User: The target is a bacterial YgiT-type zinc finger domain-containing protein: MKHCSIHGCPGEYFKQVINHLVTMSGKPVIIENVPAEVCQVCGDTLLDIETAEAIEGLLANPGQPVHTVPAYAMPEKAMAA
The starting nanobody, numbered sequentially, is: QVQLQQSGGGLVQAGGSLRLSCAASGRTSRVYEMGWFRQAPGKEREFVGGILGYSGRTTYADSVRGRFTISRDDAKATVYLQMNSLKPEDTAVYYCATDADRVRLSGFGDFDIWGQGTQVTVSS

This is the structural model for those sequences.
Amino acid sequence: MKHCSIHGCPGEYFKQVINHLVTMSGKPVIIENVPAEVCQVCGDTLLDIETAEAIEGLLANPGQPVHTVPAYAMPEKAMAA
Amino acid sequence: QVQLQQSGGGLVQAGGSLRLSCAASGRTSRVYEMGWFRQAPGKEREFVGGILGYSGRTTYADSVRGRFTISRDDAKATVYLQMNSLKPEDTAVYYCATDADRVRLSGFGDFDIWGQGTQVTVSS
């Protein structure tokens, strides 16, 4: 996969490892070390099917987190909604 | 090898509803995205909406937002496009599409696997 497949994007995909943020049971979870291809222009991100299946399996049975990170909320907007 | 079979469509009066189906065969994973596109005569193909395989999040073009709904039945490997409040300008050939070997985390682009197309005609 070389050319970006987003309509009108002139970019190309480059392999890199990303941190992927997902929502699990209403809470944010970060999955680290995800191999991906990312367009250098628009940021479109593709995973191999095997990687996507591994993430699905992890989310179904996550086990113990490898570490935790701090989370912060925007003031006022969440309370005003 | 992934193949897409479309069904549904036909002729309907303005204000009516139709549901299009796009069934996938040959896919071994339930993690897949699907895009819906349409092409009216003499016009370029345009994005209608899609569902991301990983998150299940749906996105719609402004022209159909609030009228069209995309849903997925994983047991049947089928994605649906529910079209309500149809207008004559919705008349087009509708296509579903997916990627054979990749899953996109955000956005919808040119896909490599396409359904055969389904005609939707909305009369006034």

Advisor: All structures and binding effects here come from computation rather than measurement.

User: What does V103F do in the binder's CDR3?

Advisor: This candidate is predicted to bind more weakly. V103 makes a backbone hydrogen bond with target L47 and rests against target A52. The variant has no reliable pose, but a phenyl ring may be too bulky there.

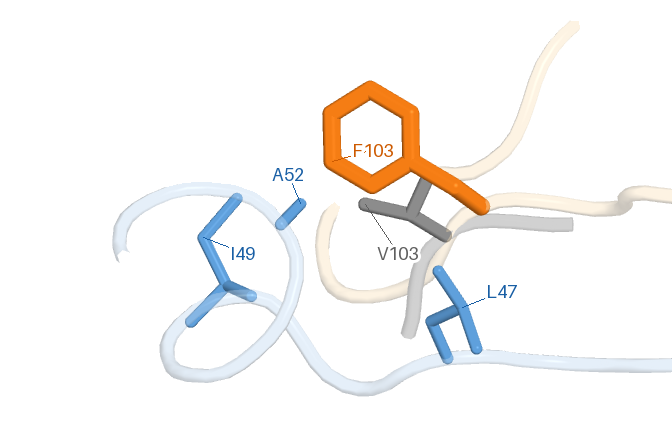
V103F near target L47, I49 and A52, with the old side chain gray, the new one orange and target residues blue. The close-ups each come from a single predicted structure, whose polar contacts are dashed; a bond that most other predictions lack is treated as absent in the text.

User: And R27F+S29D+V103E+D110N?

Advisor: The modelled interaction gets weaker, with no dependable pose. Binder S29 hydrogen-bonds to target E53, so aspartate might be repelled, while E103 would put a charge beside nonpolar target A52. Binder R27 only grazes target I49, and D110 bonds to target S5 through the backbone. No single replacement can be blamed.

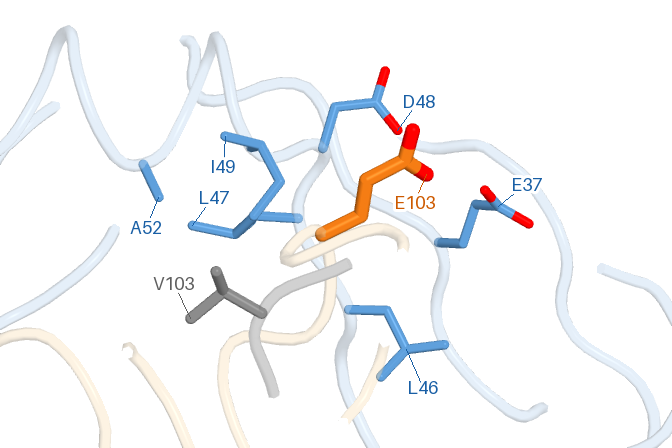
V103E overlaid on the baseline pose, near target L46, L47, I49 and A52.

User: What about Y54A in CDR2?

Advisor: It is expected to be a weaker binder. Y54 lies against target I55, and alanine probably cannot cover that hydrophobic surface, though the variant's placement is uncertain.

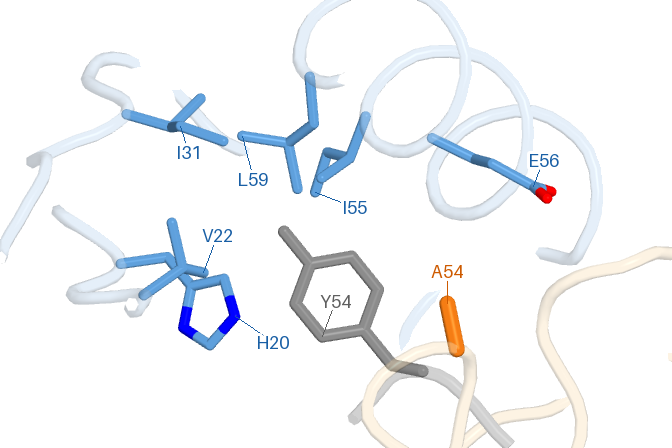
Y54A overlaid on the baseline pose, near target H20, V22 and I55.

User: And Y54W?

Advisor: Predicted binding is about the same, so the baseline keeps tyrosine. Tryptophan contacts target H20, L47 and A52 instead of I55. Binder Y32 gains contact with target I49, while S29 loses its packing against target E53. Another large aromatic ring seems acceptable here.

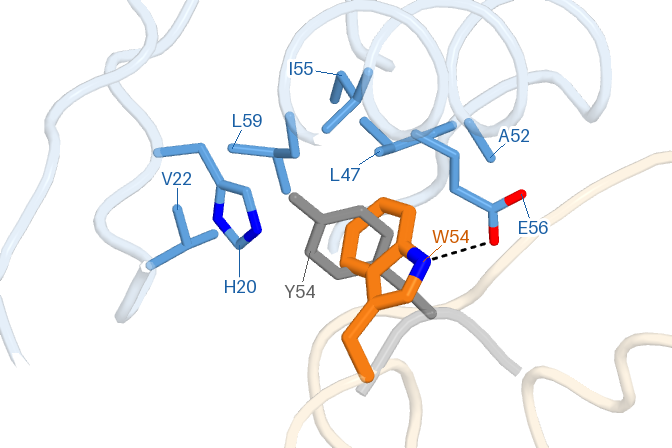
Y54W among target H20, L47, A52 and I55.

User: How does Y32K+S55I+S106N+D112E fare?

Advisor: It is predicted to bind more tightly and becomes the baseline. Binder Y32 has no steady contact, whereas K32 lies against target I49 and forms salt bridges with target E53 and E56, a natural match for this acidic helix. Binder I55 now brushes target E56 and L59. Binder N106 sits against target D44, which serine only grazes, and hydrogen-bonds to the G43 backbone. Position 112 stays out of contact.

Elsewhere, binder R30 gains contact with target I49, Y54 hydrogen-bonds to target H20, and S29 loses its packing on target E53. The salt bridges are a plausible cause, but the four replacements share the credit.

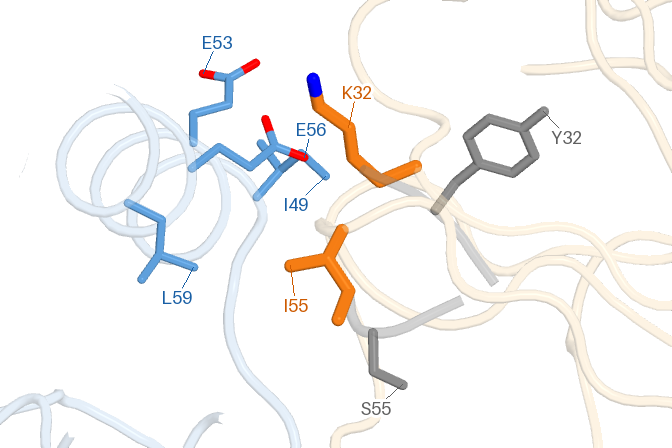
Y32K and S55I near target I49, E53, E56 and L59.

User: What happens with R30Y in CDR1?

Advisor: It is predicted to destabilize the complex. R30 leans on target I49 and forms a salt bridge with target E50. No trustworthy pose emerges, but losing that charge pair is a likely cost.

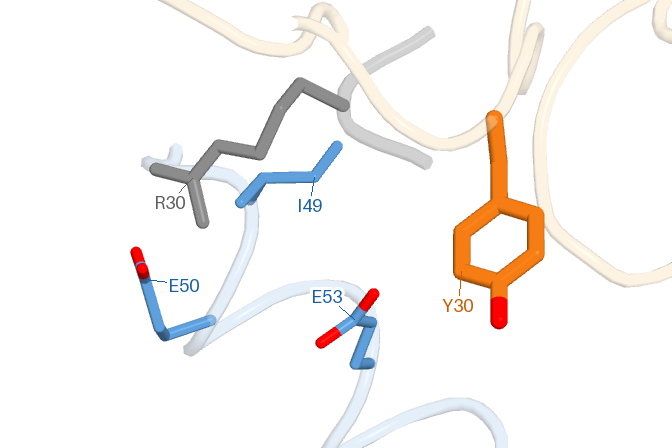
R30Y overlaid on the baseline pose, near target I49, E50 and E53.

User: And I55Y in the binder?

Advisor: The modelled interaction is essentially unchanged, and isoleucine stays. Tyrosine trades light contact with target E56 and L59 for packing against V22, suggesting this position accepts different bulky side chains.

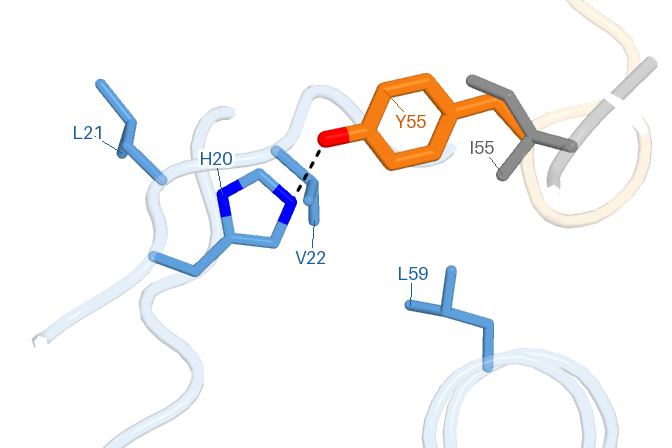
I55Y near target H20, V22 and L59.

User: What does Y54R do?

Advisor: It is predicted to bind much more weakly, without a reliable pose. Y54 hydrogen-bonds to target H20 and nestles against A52, I55 and E56. Despite the nearby glutamate, a flexible, charged side chain seems a poor substitute for the ring.

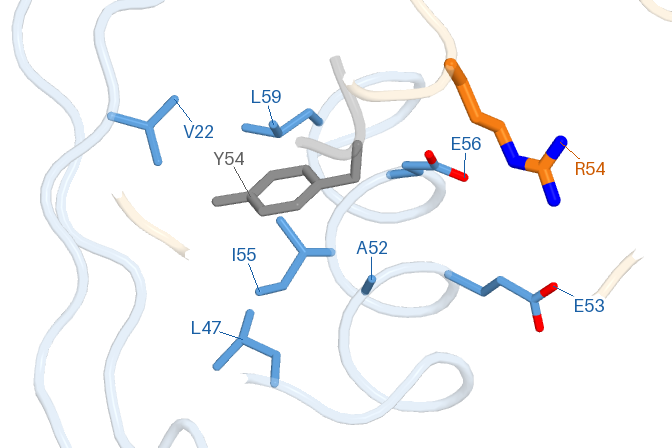
Y54R overlaid on the baseline pose, near target A52, I55 and E56.

User: What about D99N in CDR3?

Advisor: This candidate is superior by the score and becomes the baseline. Neither residue touches the target steadily, though binder K32 gains packing against target E56. Removing a negative charge might help near an acidic target, but the contacts offer no direct explanation.

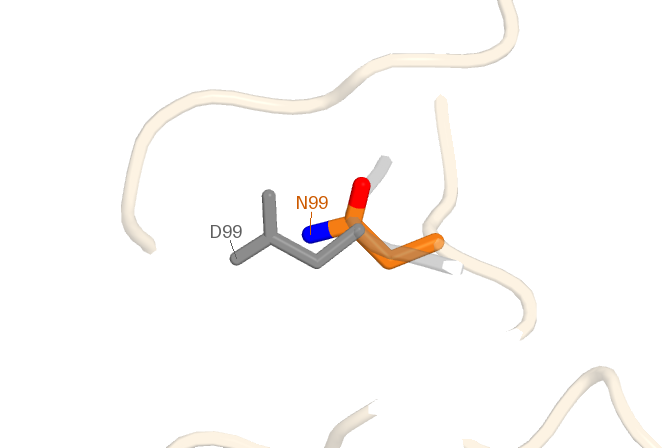
D99N, with no target residue close enough to be drawn.

User: And I55D+R102I+L105I+N106D?

Advisor: The modelled interaction gets weaker. Binder position 55 loses the contact it makes with target V22 in this baseline, while I102 still touches target L46. Binder I105 keeps target H20 and the backbone bond to T45 but loses L47. Binder D106 gives up its hydrogen bonds to target T45 and grazes the like-charged D44. Binder D110 gains a backbone bond with target S5, and K32 loses packing on target E56. Lost packing and added negative charge could both contribute.

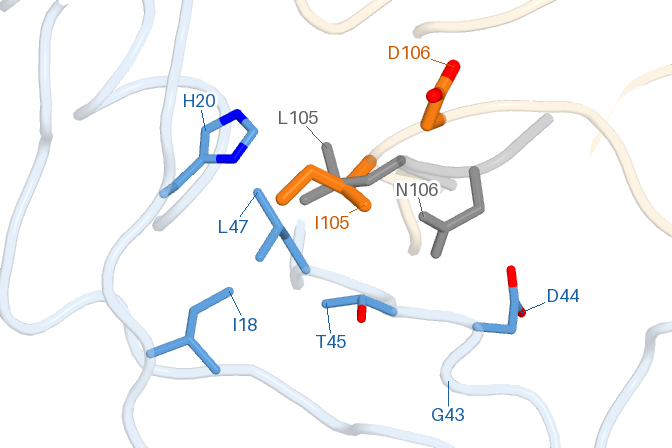
L105I and N106D near target H20, D44, T45 and L47.

User: How about Y54T?

Advisor: It is expected to be a far weaker binder, and its pose is unresolved. Threonine has a hydroxyl but is probably too short to bond to target H20 while covering I55 and E56 as tyrosine does.

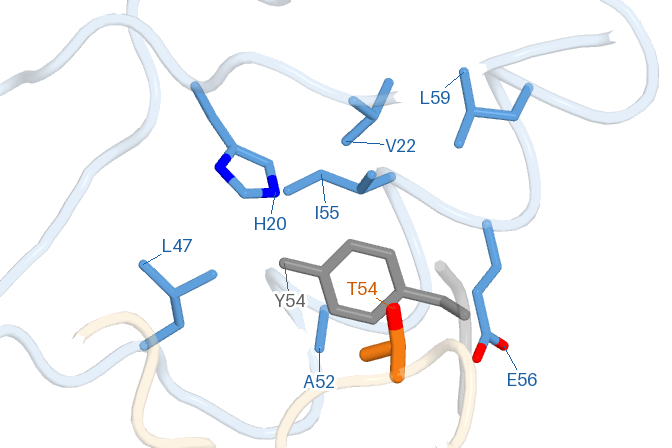
Y54T among target H20, I55 and E56.

User: What does R102L do in CDR3?

Advisor: It is inferior by the score. R102 touches target L46 and sits near the like-charged K2, and leucine keeps the former contact without the repulsion. Binder K32 gains a salt bridge with target E53, while N106 loses its bond to the target T45 backbone. These changes do not clearly explain the decline.

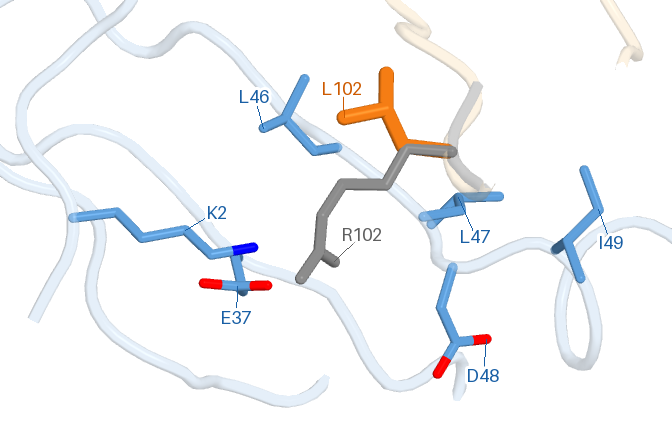
R102L near target K2, E37 and L46.

User: And R102E?

Advisor: Binding is again predicted to be weaker. Glutamate forms a salt bridge with target K2, but packing on L46 disappears, as does binder N106's bond to the T45 backbone. Since leucine also loses, arginine's charge may suit the broadly acidic target despite the neighboring lysine.

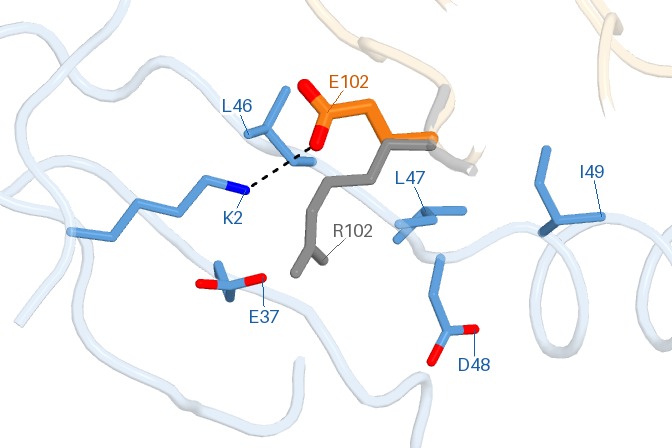
R102E near target K2, E37 and L46.

User: What about R30H+K32Y+V103L+L105V?

Advisor: This combination is predicted to destabilize the complex. Binder H30 loses target I49 and the E50 salt bridge. Binder Y32 lies along target A52, E53 and E56, with a hydrogen bond to E56 replacing the salt bridge. Binder L103 and V105 preserve their predecessors' contacts, Y54 gains target V22, and N106 loses its bond to the target T45 backbone. The missing salt bridges are likely suspects, though neither is isolated.

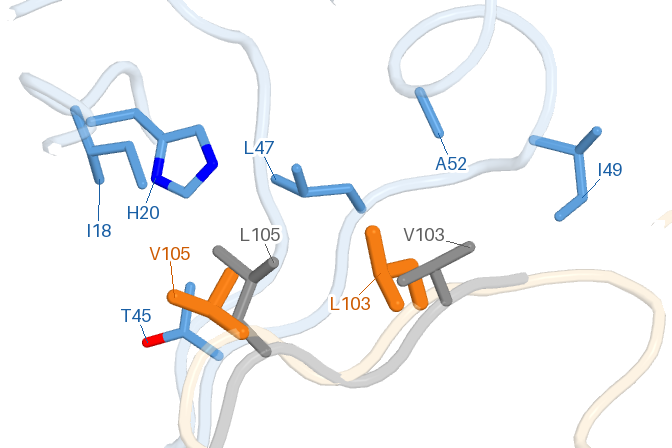
L105V and V103L near target H20, T45, L47 and A52.

User: And G53L in CDR2?

Advisor: It is predicted to bind much more tightly and becomes the baseline. Glycine has no steady contact, and leucine only brushes target E56. However, binder Y54 gains packing against target L47 and A52, and binder I55 reaches target L59. Binder R102 no longer sits near target K2, while D101 and N106 lose their bonds to the backbones of target I49 and T45. Leucine may act indirectly, settling CDR2 so that its neighbors fit better.

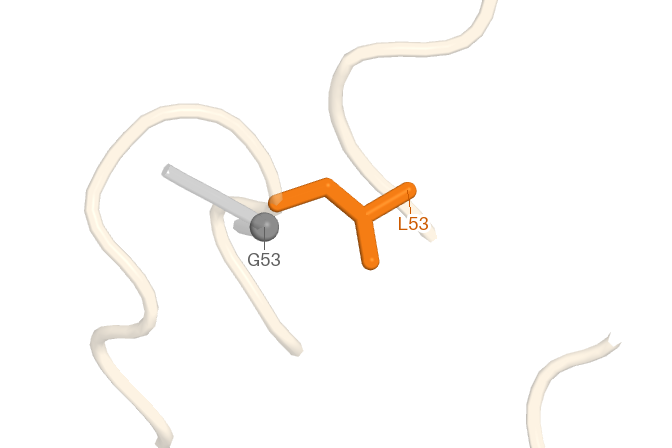
G53L, with no target residue close enough to be drawn.

User: How does R30F+Y54M+I55S+D110K fare?

Advisor: The modelled interaction gets far weaker, with no credible pose. The replacements remove binder R30's salt bridge to target E50, the Y54 ring, the isoleucine covering target V22 and L59, and the aspartate that hydrogen-bonds to target S5. Their separate costs are unknown.

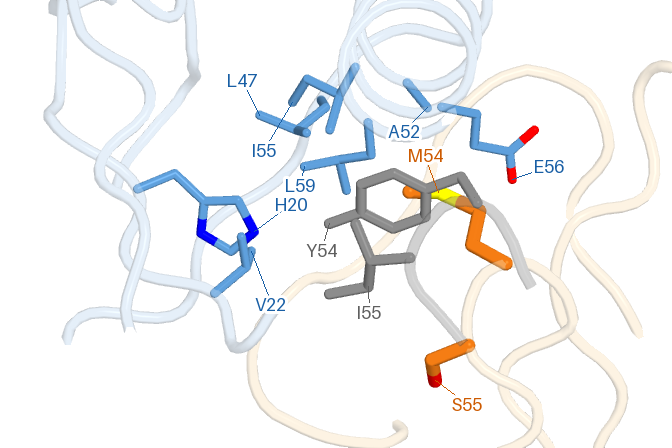
Y54M and I55S overlaid on the baseline pose, near target H20, V22, L47 and L59.

User: What about V103T?

Advisor: It is far inferior by the score. The backbone bond to target L47 survives and binder L105 gains target I18, but binder D110 loses its hydrogen bond to target S5. Threonine resembles valine in shape, so a hydroxyl in nonpolar surroundings may be the problem. The contacts alone hardly explain so large a drop.

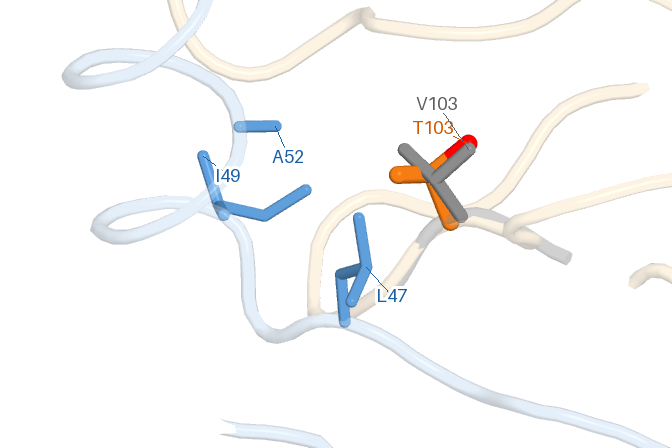
V103T near target L47, I49 and A52.

User: And L53V+A100G+V103T+N106F?

Advisor: This candidate is expected to be a much weaker binder and has no settled pose. Binder L53, A100 and N106 only skim the target, at E56, I49 and G43/T45 respectively. V103T is very costly alone and could suffice, leaving the other effects unclear.

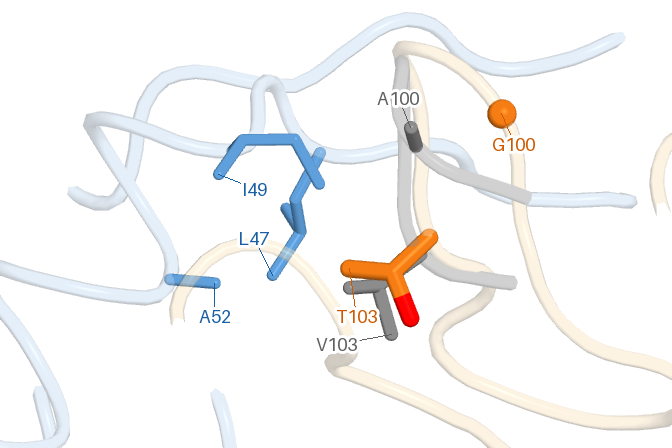
V103T and A100G overlaid on the baseline pose, near target L47, I49 and A52.

User: What does Y54L do?

Advisor: It is predicted to destabilize the complex greatly, and its placement is uncertain. Y54 hydrogen-bonds to target H20 and fits among L47, A52, I55 and E56. Leucine lacks both the flat ring and the hydroxyl, so hydrophobicity alone appears insufficient.

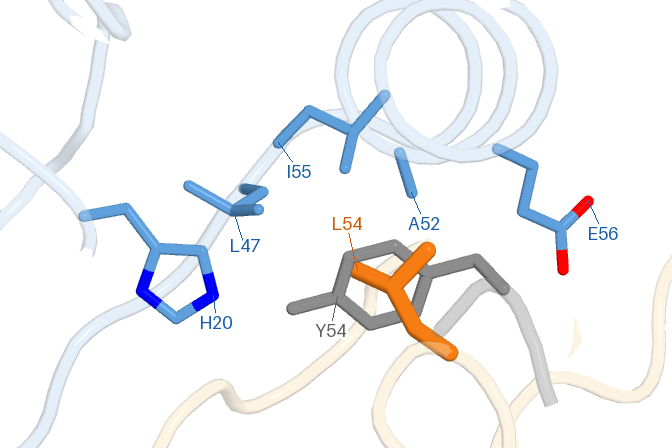
Y54L among target H20, L47, A52, I55 and E56.

User: Which design comes out best, and what does this target want?

Advisor: The best carries Y32K+G53L+S55I+D99N+S106N+D112E and is predicted to bind far more tightly than the start, with a confidently modelled interface. Its sequence is: QVQLQQSGGGLVQAGGSLRLSCAASGRTSRVKEMGWFRQAPGKEREFVGGILLYIGRTTYADSVRGRFTISRDDAKATVYLQMNSLKPEDTAVYYCATNADRVRLNGFGDFEIWGQGTQVTVSS

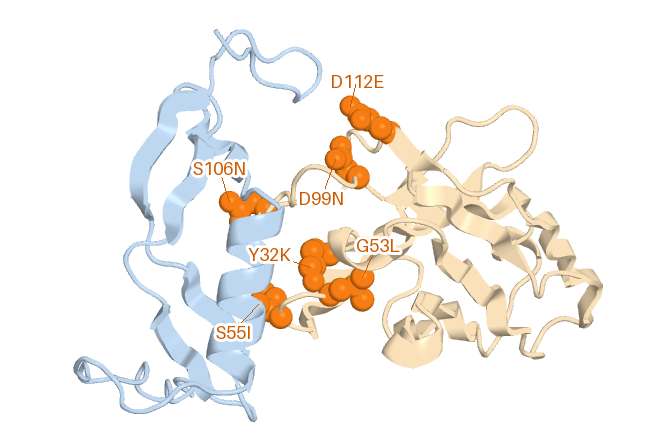
The final complex, with the target pale blue, the binder pale orange and side chains that differ from the start as orange spheres.

The predictions favor a large aromatic at binder position 54, against target H20, L47, A52 and I55. Tyrosine serves well, and tryptophan matches it in the starting design. Beside it, they favor leucine over glycine at 53 and a bulky residue at 55 near target V22 and L59. In CDR1, they favor positive R30 and K32, paired with target E50 and E56.

In CDR3, the favored design has small, nonpolar V103 and hydrophobic L105 making backbone bonds with target L47 and T45. Binder R104 forms a salt bridge with target D44 and, like D110, hydrogen-bonds to target S5, while CDR2's R57 bonds to the target L21 backbone. R104 and R57 are never varied, so their importance is inferred from contacts. Neutral N99 and positive R102 are also preferred.

The predictions argue against nonaromatic residues at 54, phenylalanine or threonine at 103, and giving up the positive charges that face this acidic target.